Side-chain swaps in an antibody Fv modelled against Arabidopsis glutaredoxin-S6

A protein surface that mixes nonpolar side chains, flexible charged ones and exposed backbone poses a problem of balance, because a binder must shield the greasy parts from water without leaving polar groups buried and unpaired. The site considered here, on monothiol glutaredoxin-S6 from Arabidopsis thaliana, presented such a mixture, and the binder was an antibody Fv. All structures and binding effects described below were computed rather than measured, and however reasonable they seem, they remain predictions.

Target sequence: MESVRSLVEDKPVVIFSKSSCCMSHSIQTLISGFGAKMTVYELDQFSNGQEIEKALVQMGCKPSVPAVFIGQQFIGGANQVMTLQVKNQLAAMLRRAGAIWV

Starting design: VH: QVQLVESGGGVVRPGRSLRLSCAASGFTFSDYNMNWVRQAPGKGLEWVAYINSKVGLIYYRDSVKGRFTISRDDSKNTLYLQMNSLRTEDTAVYYCARQGYRKEENGILFTGMDVWGLGTTVTVSS VL: DIVMTQSPLSLSVTPGEPASISCRSSQSAVNPNGNNYLDWYLQKPGHSPQLLIYLGSNRASGVPDRFSGSGSGTEYTLKISRVEAEDVGVYYCMQRSPDSITFGQGTKLEIK

Predicted structure:
């Protein structure tokens, strides 16, 4: 919990991922289409990556990655992000977070 | 060869409308963000409008918001600018410009306007 | 609105000599990840603008290495190490922060 909060602090978009996660790549491609830059943490390359993963699962992210934060707010995984996109709500969220640069 | 060709300029009275077109060739139009930029006679460059290729973001300069509408038709490789309620201060050469990009490890980085048309002239006068 | 101020507005350079053009923005053009959202364009007489430098310091394709961009925050510089006759024209800086795309007023470069 504290590690997750510190990693997302002062960053407009944070994605927790693993190097082998194909779904995380799809979400990164979508968000980058807005001109949004994101911070991606590859948990399989962190010494405390398993602790962070457990915290994400406790927050309700299933599967544990990708886990997406916008404006320090936990959005969820790939399904939640795609739902926001289908509803045309993702752009507004990214703009409120100061994430869109064109 | 990569090319942008503007058309639809002309001489009109204040309050009238014009529609500019920009025909794209030599590249995959649907992959690129697009801009309109104008230049009044003897003056500098002024950005007018922007449209994103993938996610539908549109921005306008404040002085044209509510009067001008940018749009694109990817099936025709064409960018449009609908200009309503034209004013004398809208007199300019209007350029169509493509925004380039680079693929990076964790996203796409948009670059500057790397392809420009030759422009089409709009004159608004009594 | 973000105001871009170029200096000088005009300069006259002996061929082979260096030139330097400054651009100041009224707000920082640096995004949260440290990228400088400032580009440079050249408009040669009778031509459309062409991209020289993007994101502060990156040369566009086909631009000679005598052109370089530098700076951060609110102050940016375009340098030409050795001016050639083909470099004449008007140089524009442009910032592209969220919702705001603004050109400087231009700098006319002439050959002495």
């Amino acid at each position: 919990m504290e590690s997750v909060r510190s990693l997302v602090e002062d960053k407009p978009v944070v994605i927790f991922s693993k190097s082998s996660c194909c779904m995380s790549h799809s979400i990164q491609t979508l968000i980058s289409g807005f001109g949004a830059k994101m911070t991606v943490y590859e948990l399989d390359q962190f010494s405390n990556g398993q602790e962070i993963e457990k915290a994400l699962v406790q927050m309700g992210c299933k599967p544990s990655v990708p886990a997406v934060f916008i404006g320090q707010q936990f959005i969820g995984g790939a399904n939640q992000v795609m739902t926001l996109q289908v509803k045309n709500q993702l752009a507004a969220m990214l703009r409120r977070a100061g994430a869109i640069w064109v | 060869q990569v090319q942008l060709v503007e058309s639809g300029g002309g001489v009109v009275r204040p309050g009238r409308s014009l529609r500019l077109s920009c025909a794209a060739s030599g590249f995959t139009f649907s992959d690129y963000n697009m801009n309109w930029v104008r230049q009044a006679p003897g003056k500098g460059l002024e950005w007018v409008a922007y449209i994103n290729s993938k996610v539908g973001l549109i921005y306008y300069r404040d002085s044209v918001k509510g009067r001008f509408t940018i749009s694109r038709d990817d099936s025709k490789n064409t960018l449009y600018l609908q200009m309503n309620s034209l004013r004398t201060e809208d007199t300019a050469v209007y350029y169509c410009a493509r925004q380039g990009y680079r693929k990076e490890e964790n996203g796409i980085l948009f670059t500057g306007m790397d392809v420009w048309g030759l422009g089409t002239t709009v004159t608004v006068s009594s | 609105d973000i105001v871009m101020t170029q200096s000088p507005l005009s300069l006259s350079v002996t061929p082979g000599e260096p030139a330097s053009i400054s651009c100041r923005s009224s707000q920082s053009a640096v995004n949260p990840n440290g990228n400088n959202y400032l580009d440079w364009y050249l408009q040669k007489p009778g031509h459309s603008p062409q991209l020289l430098i993007y994101l502060g310091s990156n040369r566009a394709s086909g631009v000679p290495d005598r052109f370089s961009g530098s700076g951060s925050g609110t102050e940016y510089t375009l340098k030409i190490s050795r001016v050639e006759a083909e470099d004449v024209g008007v140089y524009y800086c442009m910032q592209r922060s969220p919702d705001s795309i603004t050109f400087g007023q231009g700098t006319k470069l002439e050959i002495k």

Residues were numbered sequentially along each chain, without an antibody numbering scheme. In each round a script made a swap in the working design, the highest-ranked design up to that point, and the result was compared with that design. The starting antibody could not be placed on the target with confidence.

In round 1, light-chain Ala29Phe in CDR-L1 left predicted affinity about the same. The binding arrangement was uncertain with either the methyl group or the much larger aromatic ring, so there were no reliable contacts to interpret. Alanine was retained.

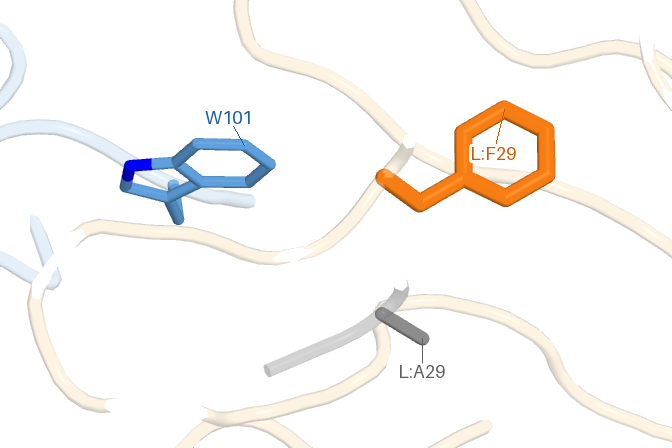
Light-chain Ala29Phe is shown with target Trp101, with the old side chain in gray, the new one in orange and the target in blue. The close-ups each come from a single predicted structure, whose polar contacts are dashed; some don't hold up in repeat predictions, and the text doesn't count them.

Round 2 tested heavy-chain Ile108His in CDR-H3, and the variant ranked lower. A branched hydrocarbon gave way to a polar ring, but neither version settled convincingly on the target, and the decline could not be traced to a contact. Isoleucine stayed.

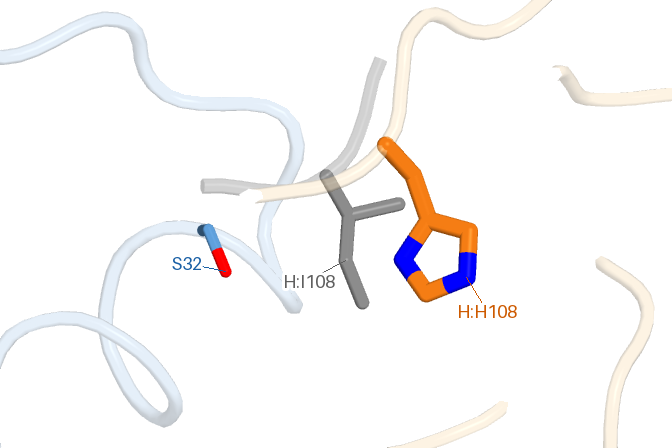
Heavy-chain Ile108His is shown with target Ser32.

In round 3, light-chain Tyr37Phe in CDR-L1 was predicted to stabilize the complex. Where the tyrosine design had lacked a dependable placement, the phenylalanine now lay against target Trp101 and Val102, at the end of the target chain. The swap removed only a hydroxyl group, which suggested that this nonpolar patch accepted a ring more readily when no polar group had to be buried with it. The variant became the working design.

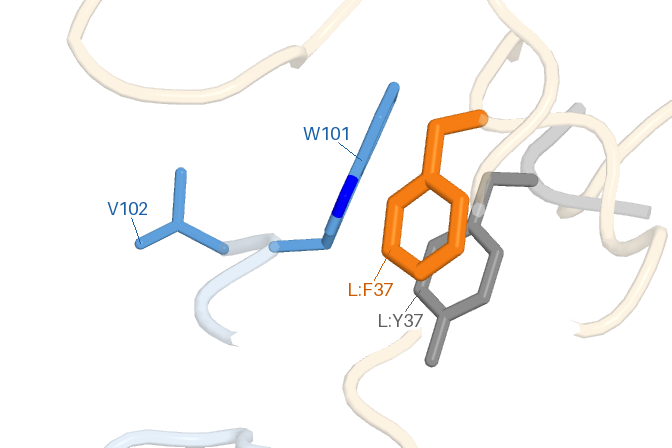
Light-chain Tyr37Phe is shown with target Trp101 and Val102.

Round 4 introduced heavy-chain Gly56Leu in CDR-H2, with essentially no change in rank. Glycine had made no consistent contact, whereas leucine rested on target Gly33 and Phe34. Heavy-chain Lys54 also gained contact with target Gly33, and heavy-chain Leu57 with target Phe34 and Ile100. However, heavy-chain Val55 lost its hold on Gly33 and Phe34, and heavy-chain Phe110 left target Val102. The new leucine appeared largely to take over its neighbour's surface, and it was not kept.

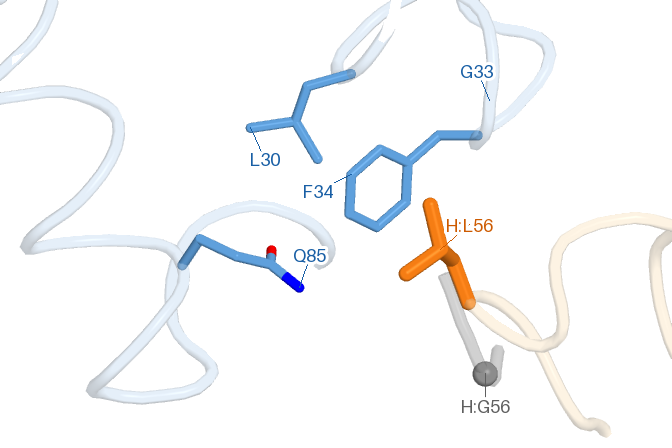
Heavy-chain Gly56Leu is shown with target Leu30, Gly33, Phe34 and Gln85.

With light-chain Asn33Trp in round 5, predicted affinity rose. The asparagine in CDR-L1 had touched only target Lys37, while tryptophan kept that contact and extended to target Pro12. A broad indole can cover both a proline ring and the hydrocarbon stretch of a lysine, which probably explained the gain. The swap was carried forward.

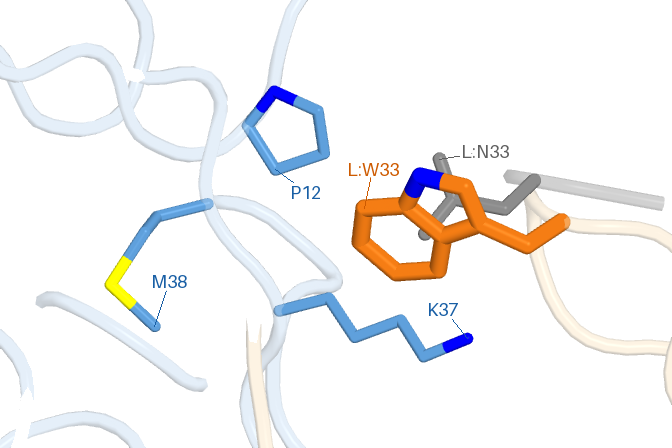
Light-chain Asn33Trp is shown with target Pro12, Lys37 and Met38.

Round 6 repeated heavy-chain Gly56Leu on the updated working design, and the modelled interaction was about as strong as before. Leucine again reached target Gly33 and Phe34, which glycine had not, at the expense of heavy-chain Val55. Heavy-chain Lys54 gained Gly33, and heavy-chain Tyr59 traded its contact with target Val102 for packing and a hydrogen bond with target Arg95. These exchanges apparently cancelled out, and glycine remained.

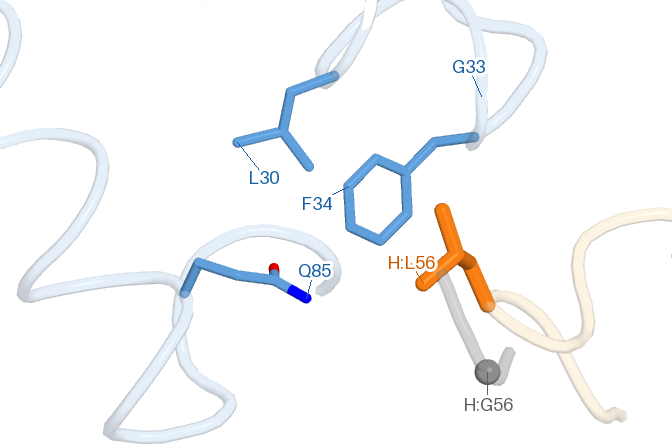
Heavy-chain Gly56Leu is drawn alongside target Leu30, Gly33, Phe34 and Gln85.

In round 7, light-chain Asn31Phe in CDR-L1 made the modelled interaction stronger. Asparagine had leaned on target Trp101, and phenylalanine lay instead on target Gly98, where the absence of a side chain can let a ring approach the backbone. Elsewhere, heavy-chain Lys54 and Leu57 met target Gly33 and Ala91, respectively, and heavy-chain Tyr59 hydrogen-bonded to target Arg95. The salt bridge from heavy-chain Glu104 to target Lys37 disappeared, as did the contacts of heavy-chain Phe110 with target Val102 and light-chain Pro32 with target Trp101. The swap was kept, although so broad a rearrangement prevented crediting any single contact.

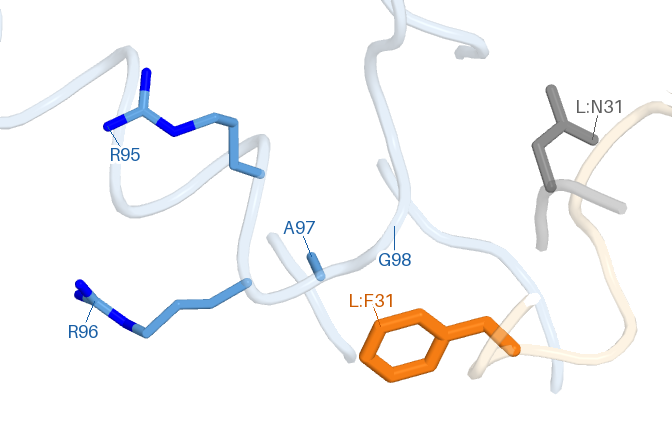
Light-chain Asn31Phe is shown with target Arg95, Arg96, Ala97 and Gly98, with the old binder superimposed on the new pose.

Round 8 applied the reversion light-chain Trp33Asn, and predicted affinity fell. By then the tryptophan lay against target Asp10 and Pro12 and hydrogen-bonded to the backbone of target Ala97, whereas asparagine only grazed target Lys37. Heavy-chain Tyr59 also lost its hydrogen bond to target Arg95. A new backbone hydrogen bond between heavy-chain Asn106 and target Met38, and a salt bridge between light-chain Asp99 and target Arg95, evidently did not compensate. Tryptophan was retained.

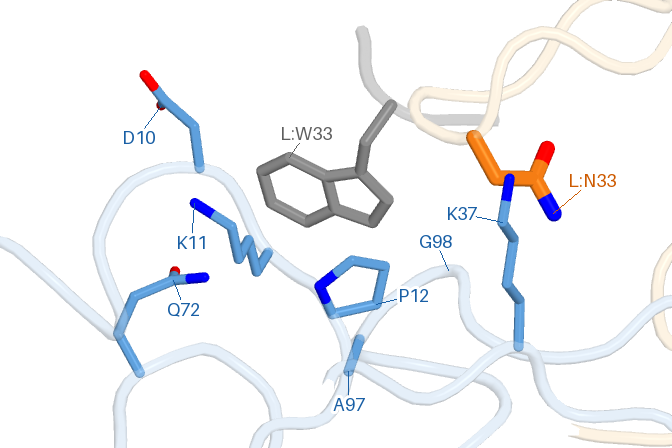
Light-chain Trp33Asn is shown with target residues including Asp10, Pro12, Lys37 and Ala97.

Heavy-chain Tyr50Ile in CDR-H2, tested in round 9, was predicted to destabilize the complex. Tyrosine had packed against target Val102, which the shorter isoleucine scarcely reached. Other CDR-H2 contacts went too: heavy-chain Asn52 and Tyr59 lost their hydrogen bonds to target Gly33 and Arg95, and heavy-chain Leu57 left target Phe34. New contacts of heavy-chain Ile108 with target Ser32 and light-chain Phe31 with target Lys37 did not make up the difference. The tyrosine, which may have both covered the valine and braced its own loop, stayed in place.

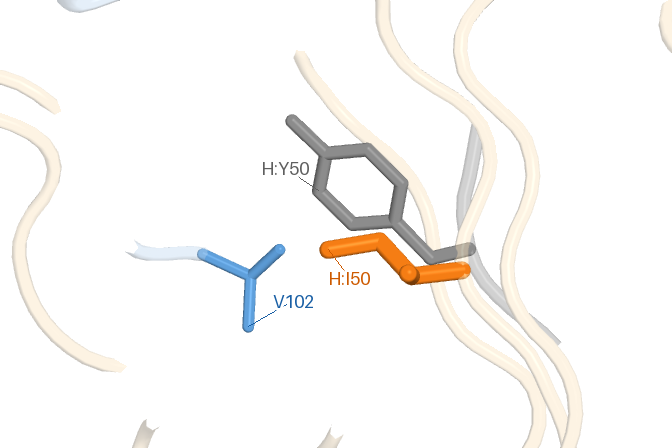
Heavy-chain Tyr50Ile is shown with target Val102.

In round 10, heavy-chain Asn52His in CDR-H2 ranked far lower. Asparagine had hydrogen-bonded to the backbone of target Gly33, and with histidine the antibody no longer had a reliable position on the target. Histidine can also form hydrogen bonds, but its bulkier ring may have been unable to match the amide's geometry so close to the target backbone. The swap was discarded.

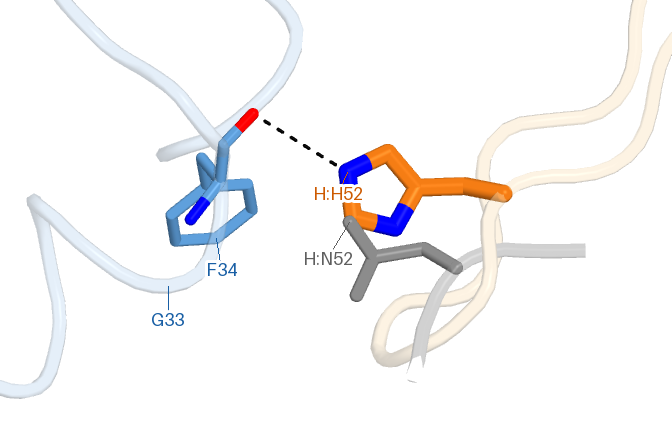
Heavy-chain Asn52His is shown with target Gly33 and Phe34.

Round 11 brought heavy-chain Gly107Tyr in CDR-H3, and predicted affinity was slightly higher. Glycine had only brushed target Ser32 and Met38, while tyrosine settled against target Ala36 and Lys37. Light-chain Trp33 also gained packing with target Gly98, and light-chain Arg96 a backbone hydrogen bond with target Trp101. The ring plausibly covered surface that glycine had left open, for a modest return, and it entered the working design.

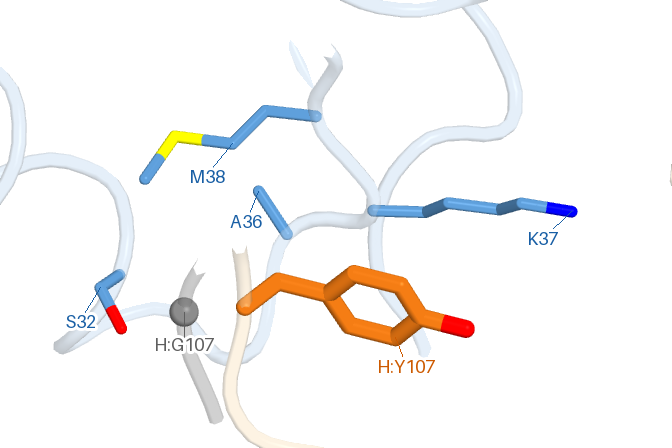
Heavy-chain Gly107Tyr is shown with target Ser32, Ala36, Lys37 and Met38.

After heavy-chain Leu57Ile in round 12, the modelled interaction became much weaker. Both isomers at this CDR-H2 position contacted target Phe34 and Ala91, so the contacts did not explain the loss. Isoleucine branches closer to the backbone and might have strained the loop, but this was conjecture. Leucine was kept.

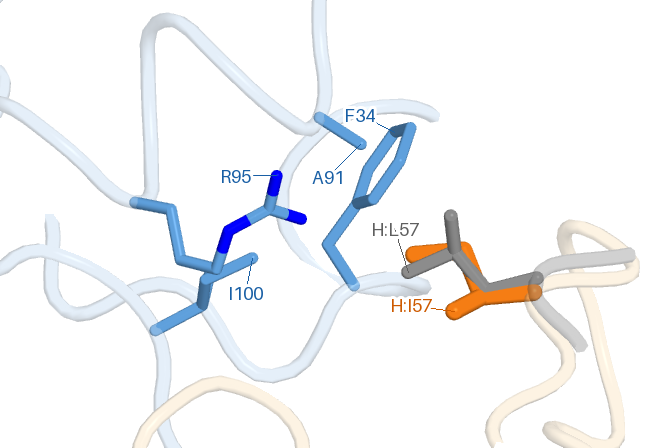
Heavy-chain Leu57Ile is shown with target Phe34, Ala91, Arg95 and Ile100.

Round 13 tested light-chain Trp33Asn again, now in the presence of heavy-chain Tyr107, and predicted affinity fell sharply. Tryptophan had covered target Pro12 and Gly98 and hydrogen-bonded to the Gly98 backbone, whereas asparagine made only marginal contact with target Lys37. Heavy-chain Asn106 also parted from target Val40, and target Val102 lost both its backbone hydrogen bond with light-chain Ser97 and its packing with light-chain Ile101. The indole thus seemed to help seat the wider interface, and it was retained.

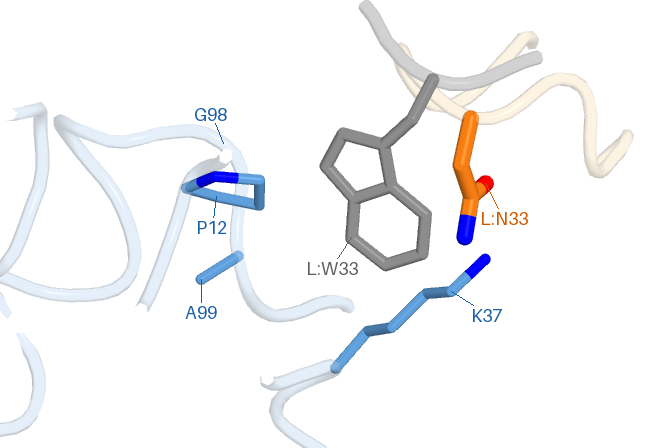
Light-chain Trp33Asn is shown with target Pro12, Lys37, Gly98 and Ala99.

In round 14, light-chain Phe31Val ranked slightly higher. Phenylalanine at that stage touched target Gly98 and Trp101, and valine kept only Trp101, so added contact did not account for the small gain. Together with round 7, the result suggested that nonpolar character mattered more at this position than size or aromaticity. Valine was adopted.

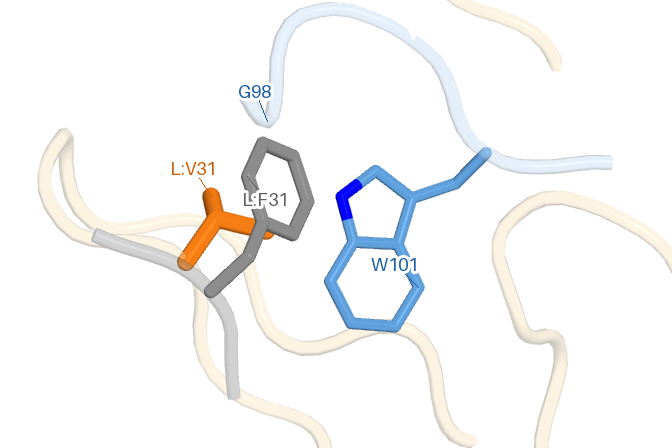
Light-chain Phe31Val is shown with target Gly98 and Trp101.

The best design overall combined heavy-chain Gly107Tyr with light-chain Asn31Val/Asn33Trp/Tyr37Phe. It ranked far higher than the starting design, and its interface was predicted with moderate confidence.

Final design: VH: QVQLVESGGGVVRPGRSLRLSCAASGFTFSDYNMNWVRQAPGKGLEWVAYINSKVGLIYYRDSVKGRFTISRDDSKNTLYLQMNSLRTEDTAVYYCARQGYRKEENYILFTGMDVWGLGTTVTVSS VL: DIVMTQSPLSLSVTPGEPASISCRSSQSAVVPWGNNFLDWYLQKPGHSPQLLIYLGSNRASGVPDRFSGSGSGTEYTLKISRVEAEDVGVYYCMQRSPDSITFGQGTKLEIK

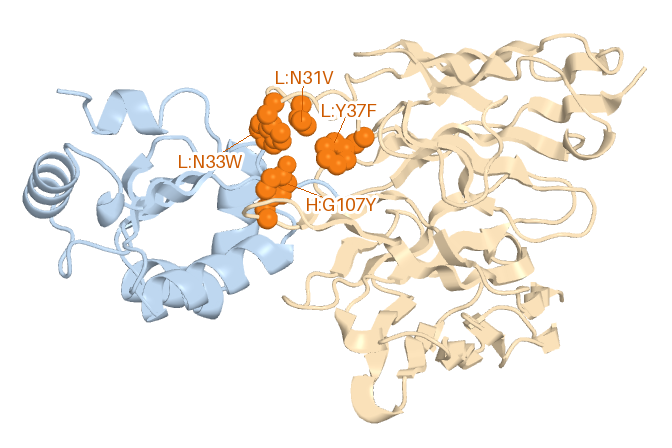
The whole final complex is shown with the target in pale blue, the binder in pale orange and the side chains that differ from the start as orange spheres.

Taken together, the predictions favored a largely nonpolar CDR-L1 against the end of the target chain. On the light chain, this meant phenylalanine rather than tyrosine at position 37 and a nonpolar residue such as valine at 31, both against target Trp101. It also meant tryptophan at 33, spanning target Pro12, Lys37, Gly98 and Ala99. Light-chain Arg96 and Ser97 hydrogen-bonded to the backbone of target Val102 in the final model, although neither was tested by a swap.

On the heavy chain, the predictions favored tyrosine at position 50 to reach target Val102, a compact amide at 52 for the backbone of target Gly33, and leucine at 57 against target Phe34 and Ala91. Tyrosine at 107, lying along target Ala36 to Met38, added a little, while leucine at 56 displaced a neighbour's contacts for no net benefit. The changes to avoid, by the same predictions, were a small polar residue at light-chain 33, isoleucine at heavy-chain 50 or 57, and histidine at heavy-chain 52 or, with no structural explanation available, at 108.